User: How can a minibinder grip a site that combines exposed strand backbone, acidic side chains and aromatic patches? The target is the UPF0225 protein NCTC10616_02018 from Pseudomonadota.

Target sequence: MNTHHTPPCPCGSGTSYAGCCRPLHLRHILPATAETLMRARYSAYVLHLIDYIVATTVPAQQAFLDAAELMQWSIGTEWLGLNVIAHRNFGKQHAQVEFEACFRDGQHRSAHHELSGFVNIGGQWYFIDPTVPHPAMKQPCICGSGKKFKACCGKYLQPAA

Starting binder: MIIKRRVEVTYKNRKYYVDVEHDTDTGDELFRVYTEEGYAAGSMKFFDDAPSPRRVVKEFVRN

Backbone model:
């Protein structure tokens, strides 16, 4: 190839940032799958694009996010890599992505493992944040479908041990 | 062998449950974090000295 070098995408896809997550971050295209969204969110954390993190979280949850706190964590973390282990679709509207992210927090090296839930609303994939307040299990779902939370998005958050 | 324990943590006025597994052969510790409602926030594995369960909860609540 020529002498021009573009940085690799932080998501670990094996392609350049410009050819992988950048078009998603610029909102030129939408992620076609939950896995693609999850990779784009990881890259956004590495690159400190907190607007993207907020915008790609379920709209009903966005007001609970603390963008300044997310930015501080993004900047203060040494991001060591992402490994996507699996993804599964559940009908057309839900998915789960299993991944491992490694990072260093000064004195500690750790592997962060998640089975994250995602929902498609209006043709667009969103991350379901398990740590923000949720409606009660019998109340309407956060996705706006009108289904009960327990029978909708609540199914795709990791169960209790 | 694996030694298991559960720790309750209060952080930002919410309760979390942290399941800790200590592997006596490797010294590794695995933390599984759950919200009070039982939703899994995720897990973290430490390959050397692990922080407190409260410190681990902080890693998940910020994202």
């Amino acid at each position: 190839m020529n002498t021009h070098h573009t940085p690799p995408c932080p998501c670990g896809s094996g392609t350049s940032y410009a050819g992988c997550c950048r078009p998603l971050h610029l909102r030129h295209i939408l992620p076609a799958t939950a896995e693609t969204l999850m990779r784009a969110r990881y890259s956004a954390y590495v690159l400190h694009l907190i607007d993207y993190i907020v915008a790609t979280t379920v709209p009903a949850q966005q007001a609970f996010l603390d963008a300044a706190e997310l930015m501080q964590w993004s900047i203060g973390t040494e991001w060591l890599g992402l490994n996507v282990i699996a993804h599964r679709n559940f009908g057309k509207q839900h998915a789960q992505v299993e991944f491992e992210a490694c990072f260093r927090d000064g004195q500690h090296r750790s592997a962060h493992h998640e089975l994250s839930g995602f929902v498609n609303i209006g043709g667009q994939w969103y991350f379901i944040d398990p740590t923000v307040p949720h409606p009660a299990m019998k109340q309407p779902c956060i996705c706006g479908s009108g289904k009960k939370f327990k029978a909708c998005c609540g199914k795709y958050l990791q169960p209790a041990a | 062998m694996i030694i298991k324990r559960r720790v309750e943590v209060t952080y930002k006025n919410r309760k979390y449950y942290v399941d800790v597994e200590h592997d006596t052969d490797t010294g590794d510790e695995l933390f599984r974090v759950y919200t009070e409602e039982g939703y899994a926030a995720g897990s973290m594995k430490f390959f050397d000295d692990a922080p407190s369960p409260r410190r681990v909860v902080k890693e998940f609540v910020r994202n």

Reply: Each variant is compared with the parent, the best design so far. Edited positions belong to the binder, and the residues they contact belong to the target. All structures and outcomes are computed, with none confirmed by experiment.

User: What happens with S43N and N63K?

Reply: Strand residue S43 pairs backbones with target H113, while terminal N63 has no steady partner. Predicted affinity decreases. No reliable binding mode emerges, leaving the cause unclear.

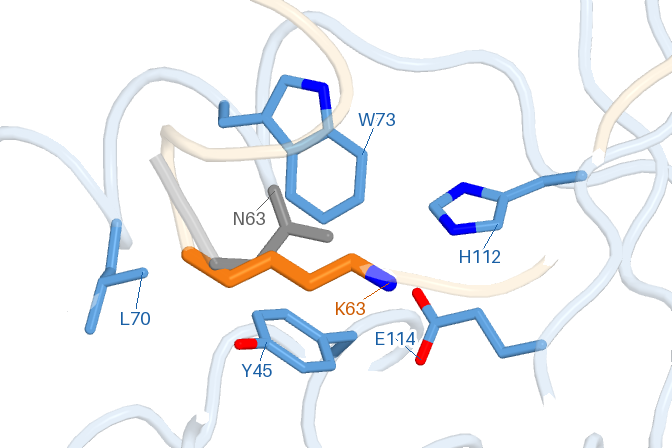
N63K overlaid on the parent's pose, with the old side chain gray, the new orange, and target residues including Y45 and W73 blue. These views use one predicted model apiece and draw its polar contacts as dashes; some don't hold up in repeat predictions, and the text doesn't count them.

User: And T35K, A40L, G42D and N63Y?

Reply: T35 grazes target P130 and T131, G42 grazes H113 and E114, A40 rests against Q158, and N63 is free. Predicted affinity is lower, and the placement is uncertain. Enlarging the small residues may crowd the interface.

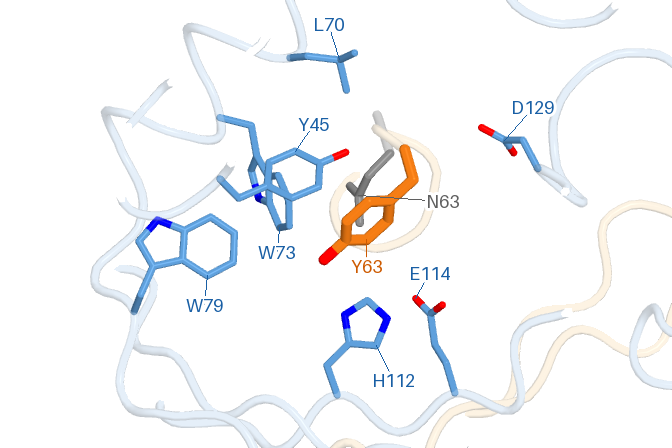
N63Y overlaid on the parent's pose near target Y45, W73 and W79.

User: What about A40I alone?

Reply: Loop residue A40 also pairs backbones with target Q158. Predicted affinity decreases, with no dependable pose. Branched isoleucine may be too bulky for that close approach.

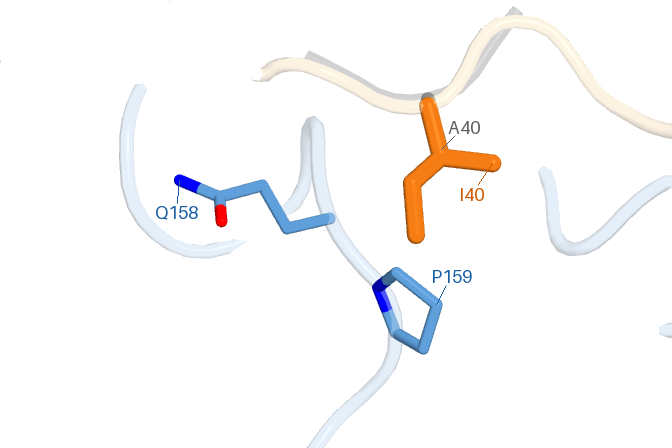
A40I beside target Q158 and P159.

User: How do D19I and F60Q fare?

Reply: Strand residue D19 has no lasting contact, and helix residue F60 lies against target H112. The pair lowers predicted affinity and leaves the pose unresolved. Lost ring packing is one possible cause.

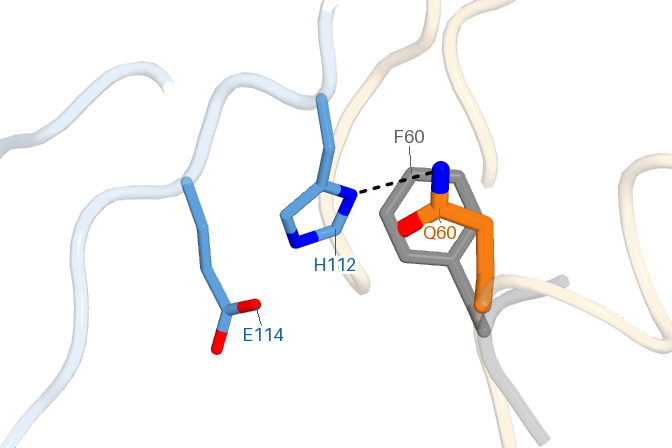
F60Q beside target H112 and E114.

User: What does R14K do?

Reply: Strand residue R14 hydrogen-bonds to the backbone of target T131. Predicted affinity is lower, without a trustworthy pose. Lysine keeps the charge, so arginine's reach or hydrogen-bonding geometry probably matters.

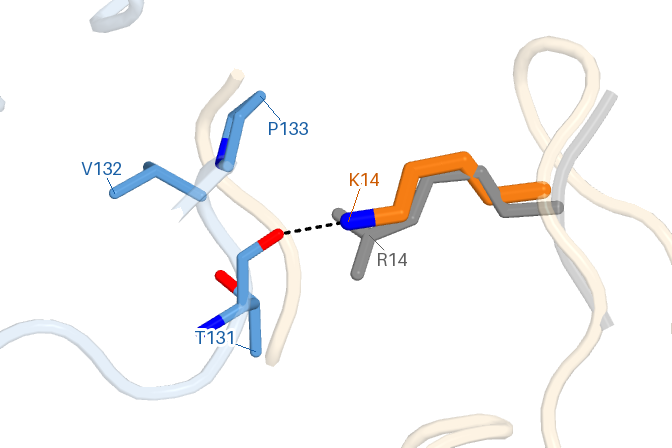
R14K near target T131, V132 and P133.

User: And Y11R with F60N?

Reply: Strand residue Y11 brushes target E69, and F60 meets H112. Predicted affinity increases, and both edits enter the parent. R11 forms a salt bridge with E69, N60 hydrogen-bonds to H112, and binder K12 gains a bridge to target D66, although the helix loses contacts with target W73. Charge pairing plausibly helps, but neither edit is tested alone.

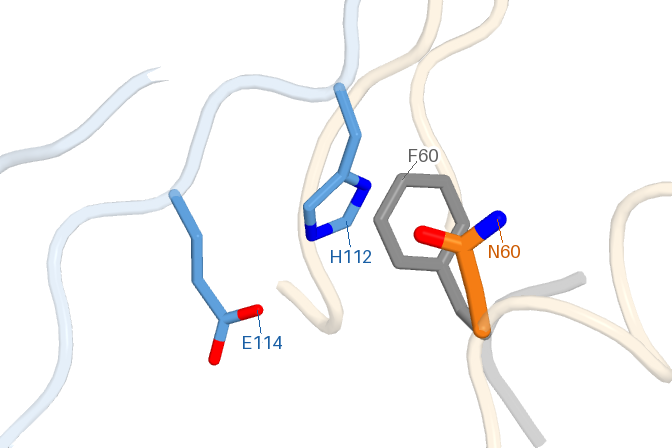
F60N beside target H112 and E114.

User: What about Y16Q and A41N?

Reply: Both strand positions lightly touch target T131, and A41 also skims H112, E114 and P130. Predicted affinity is far lower, with no clear docking arrangement. Asparagine may not fit, or losing tyrosine may unsettle the binder's sheet.

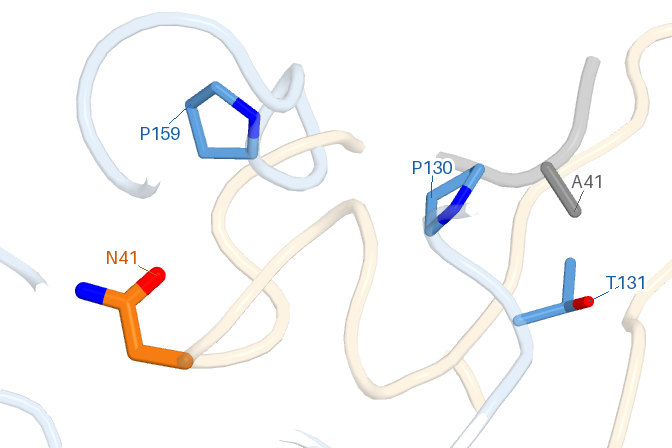
A41N overlaid on the parent's pose near target P130, T131 and P159.

User: How does Y39N fare?

Reply: Loop residue Y39 nestles against target H134 and L157. Predicted affinity decreases sharply. The pose is uncertain, but small, polar asparagine probably cannot replace the ring's packing surface.

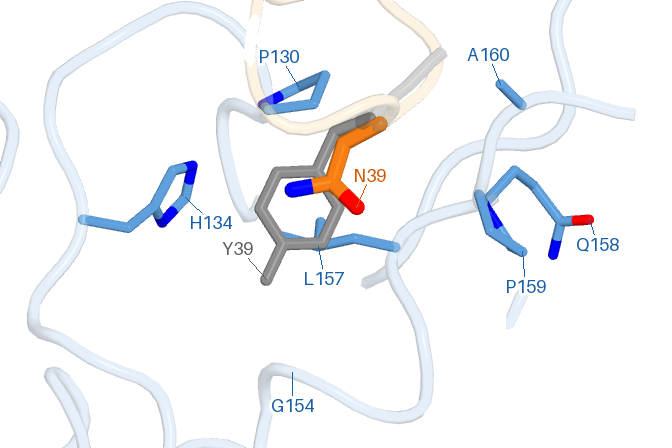
Y39N overlaid on the parent's pose near target H134 and L157.

User: And S43Q, F46D, R55K and E59D?

Reply: S43 hydrogen-bonds with target H112 and H113, and F46 covers H108 and S110. R55 forms a salt bridge with target D105, which also lies near the binder's like-charged E59. Predicted affinity is lower. Q43 keeps the H113 pairing, K55 keeps the bridge, D46 bonds to S110, and D59 bonds to W73 while remaining near D105. Losing the ring at 46 may outweigh the new bonds.

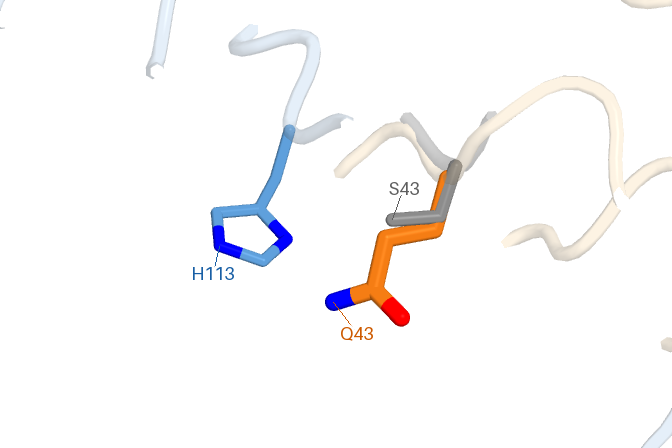
S43Q beside target H113.

User: What follows from Y34F, A40S, S43P and K45R?

Reply: Y34 touches target A160, while A40, S43 and K45 pair backbones with Q158, H113 and A111. Predicted affinity decreases. The binder shifts and those pairings disappear: F34 meets target P159, S40 meets L115, P43 meets H112, and R45 bonds to D129 and T131. Proline lacks an amide hydrogen and may disrupt the strand pairing.

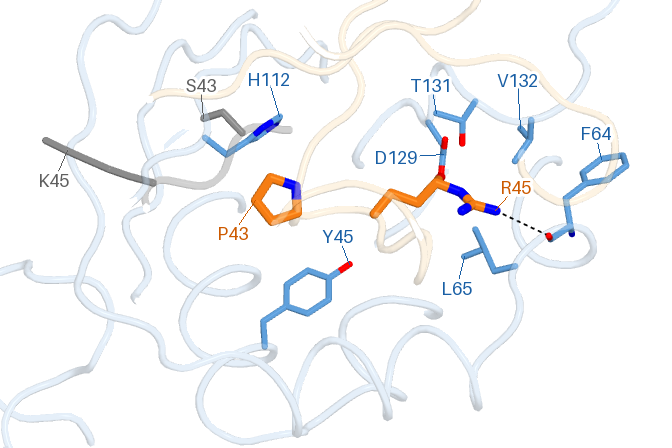
K45R and S43P near target H112, D129 and T131, with the parent overlaid on the new pose.

User: What about G38Y?

Reply: Loop residue G38 shares a backbone hydrogen bond with target A160. Predicted affinity is much lower, and no convincing pose remains. This turn may need glycine's flexibility or small size.

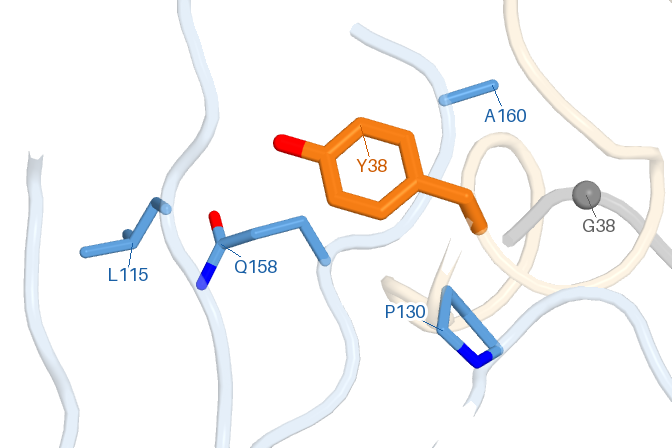
G38Y overlaid on the parent's pose near target Q158 and A160.

User: And E59M?

Reply: Helix residue E59 holds its negative charge near target D105. Predicted affinity increases greatly, and the edit is kept. M59 packs against target W73, F103 and D105, while binder N60 loses its bond to H112. Methionine likely relieves repulsion and covers the aromatic patch.

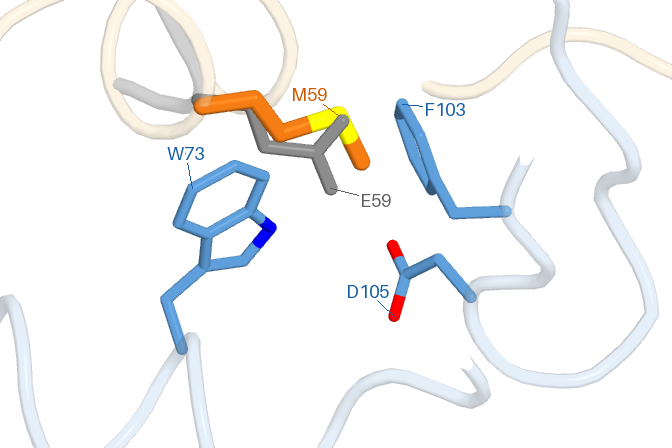
E59M among target W73, F103 and D105.

User: How do R14K, A41D, A50I and M59G fare?

Reply: R14 contacts target T131 through P133, A41 skims E114 and its surroundings, A50 brushes H108, and M59 covers the aromatic patch. Predicted affinity decreases steeply, with no reliable placement. Glycine removes methionine's packing and may loosen the helix, though R14K is already unfavorable alone.

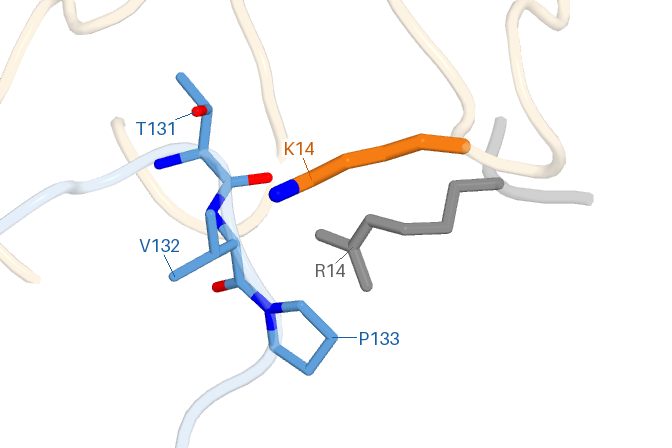
R14K overlaid on the parent's pose near target T131, V132 and P133.

User: What about T35I, Y39R, F47K and R62M?

Reply: T35 touches target T131, Y39 meets H134 and L157, and loop residue F47 lies along R109 through A111. Helix residue R62 contacts target D66, L70, F127 and D129, near like-charged R41. Predicted affinity is far lower. I35 and R39 keep their neighbors and M62 meets target Y45, E69, L70 and W73, but K47 disengages. Trading aromatic rings for charges is a likely cost.

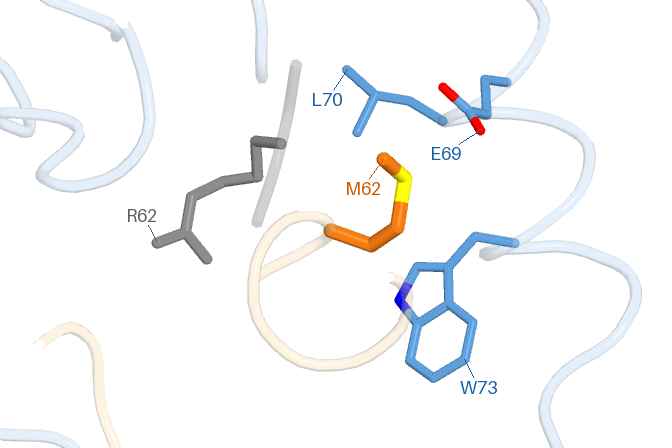
R62M near target E69, L70 and W73, with the parent overlaid on the new pose.

User: What does R14D do?

Reply: R14 bonds to target T131 and leans on V132 and P133. Predicted affinity decreases. D14 holds no steady contact, probably because aspartate is short and cannot donate that hydrogen bond.

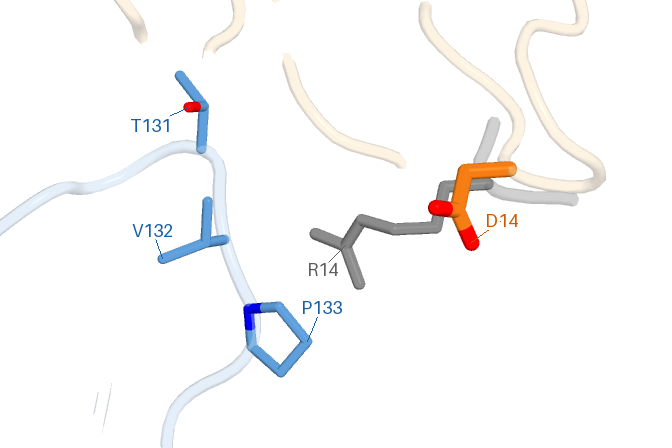
R14D near target T131, V132 and P133.

User: And E37D, Y39W, N60F and R62L?

Reply: Loop residue E37 is unengaged, Y39 meets target H134 and L157, N60 grazes H112 and T131, and R62 bridges to D129 near target R41. Predicted affinity is higher, so all four are kept. D37 bonds to the H134 backbone, and W39 extends its packing to target M137, F149, G154, Q158 and P159. F60 rests on H112, while L62 lies against E69, L70 and W73. Broader nonpolar packing probably helps, although no edit is isolated and M62 makes similar contacts in a losing variant.

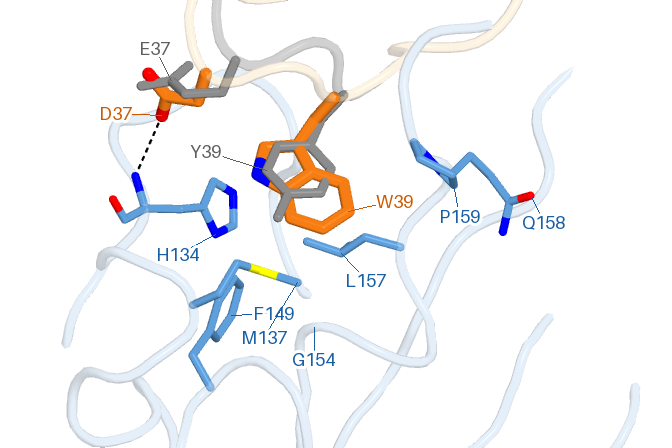
Y39W and E37D near target H134, M137, F149 and L157.

User: Which design is best overall, and what does this target want?

Reply: The best carries Y11R, E37D, Y39W, E59M and R62L, with F60 restored. Its predicted affinity is far higher than the start's, and its interface is confidently modelled.

Final binder: MIIKRRVEVTRKNRKYYVDVEHDTDTGDELFRVYTEDGWAAGSMKFFDDAPSPRRVVKMFVLN

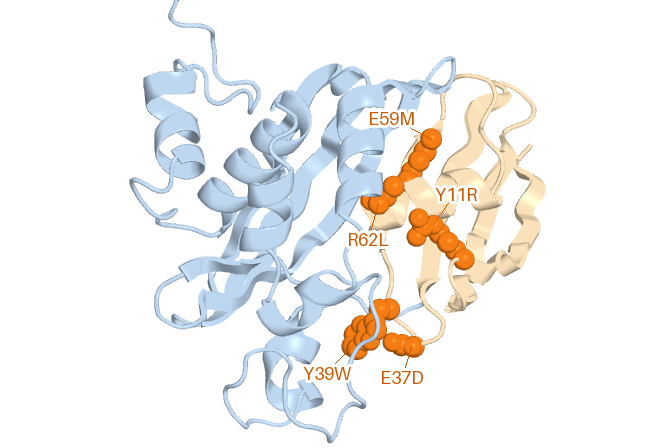
The final complex, with the target pale blue, the binder pale orange and side chains differing from the start as orange spheres.

The predictions favor backbone pairing through binder G38, A40, S43 and K45, supported by a large aromatic at 39 and phenylalanines at 46 and 47. On the helix, they favor methionine at 59 against target W73 and F103, with nonpolar neighbors at 60 and 62. Basic binder residues at 11, 12 and 55 complement the target's acids, and arginine suits 14. Single edits support the choices at 14, 38, 39, 40 and 59, while the rest are less certain. The predictions argue against bulk at 38 and 40, proline at 43, an acid at 59, and polar replacements for the rings at 39, 46 and 47.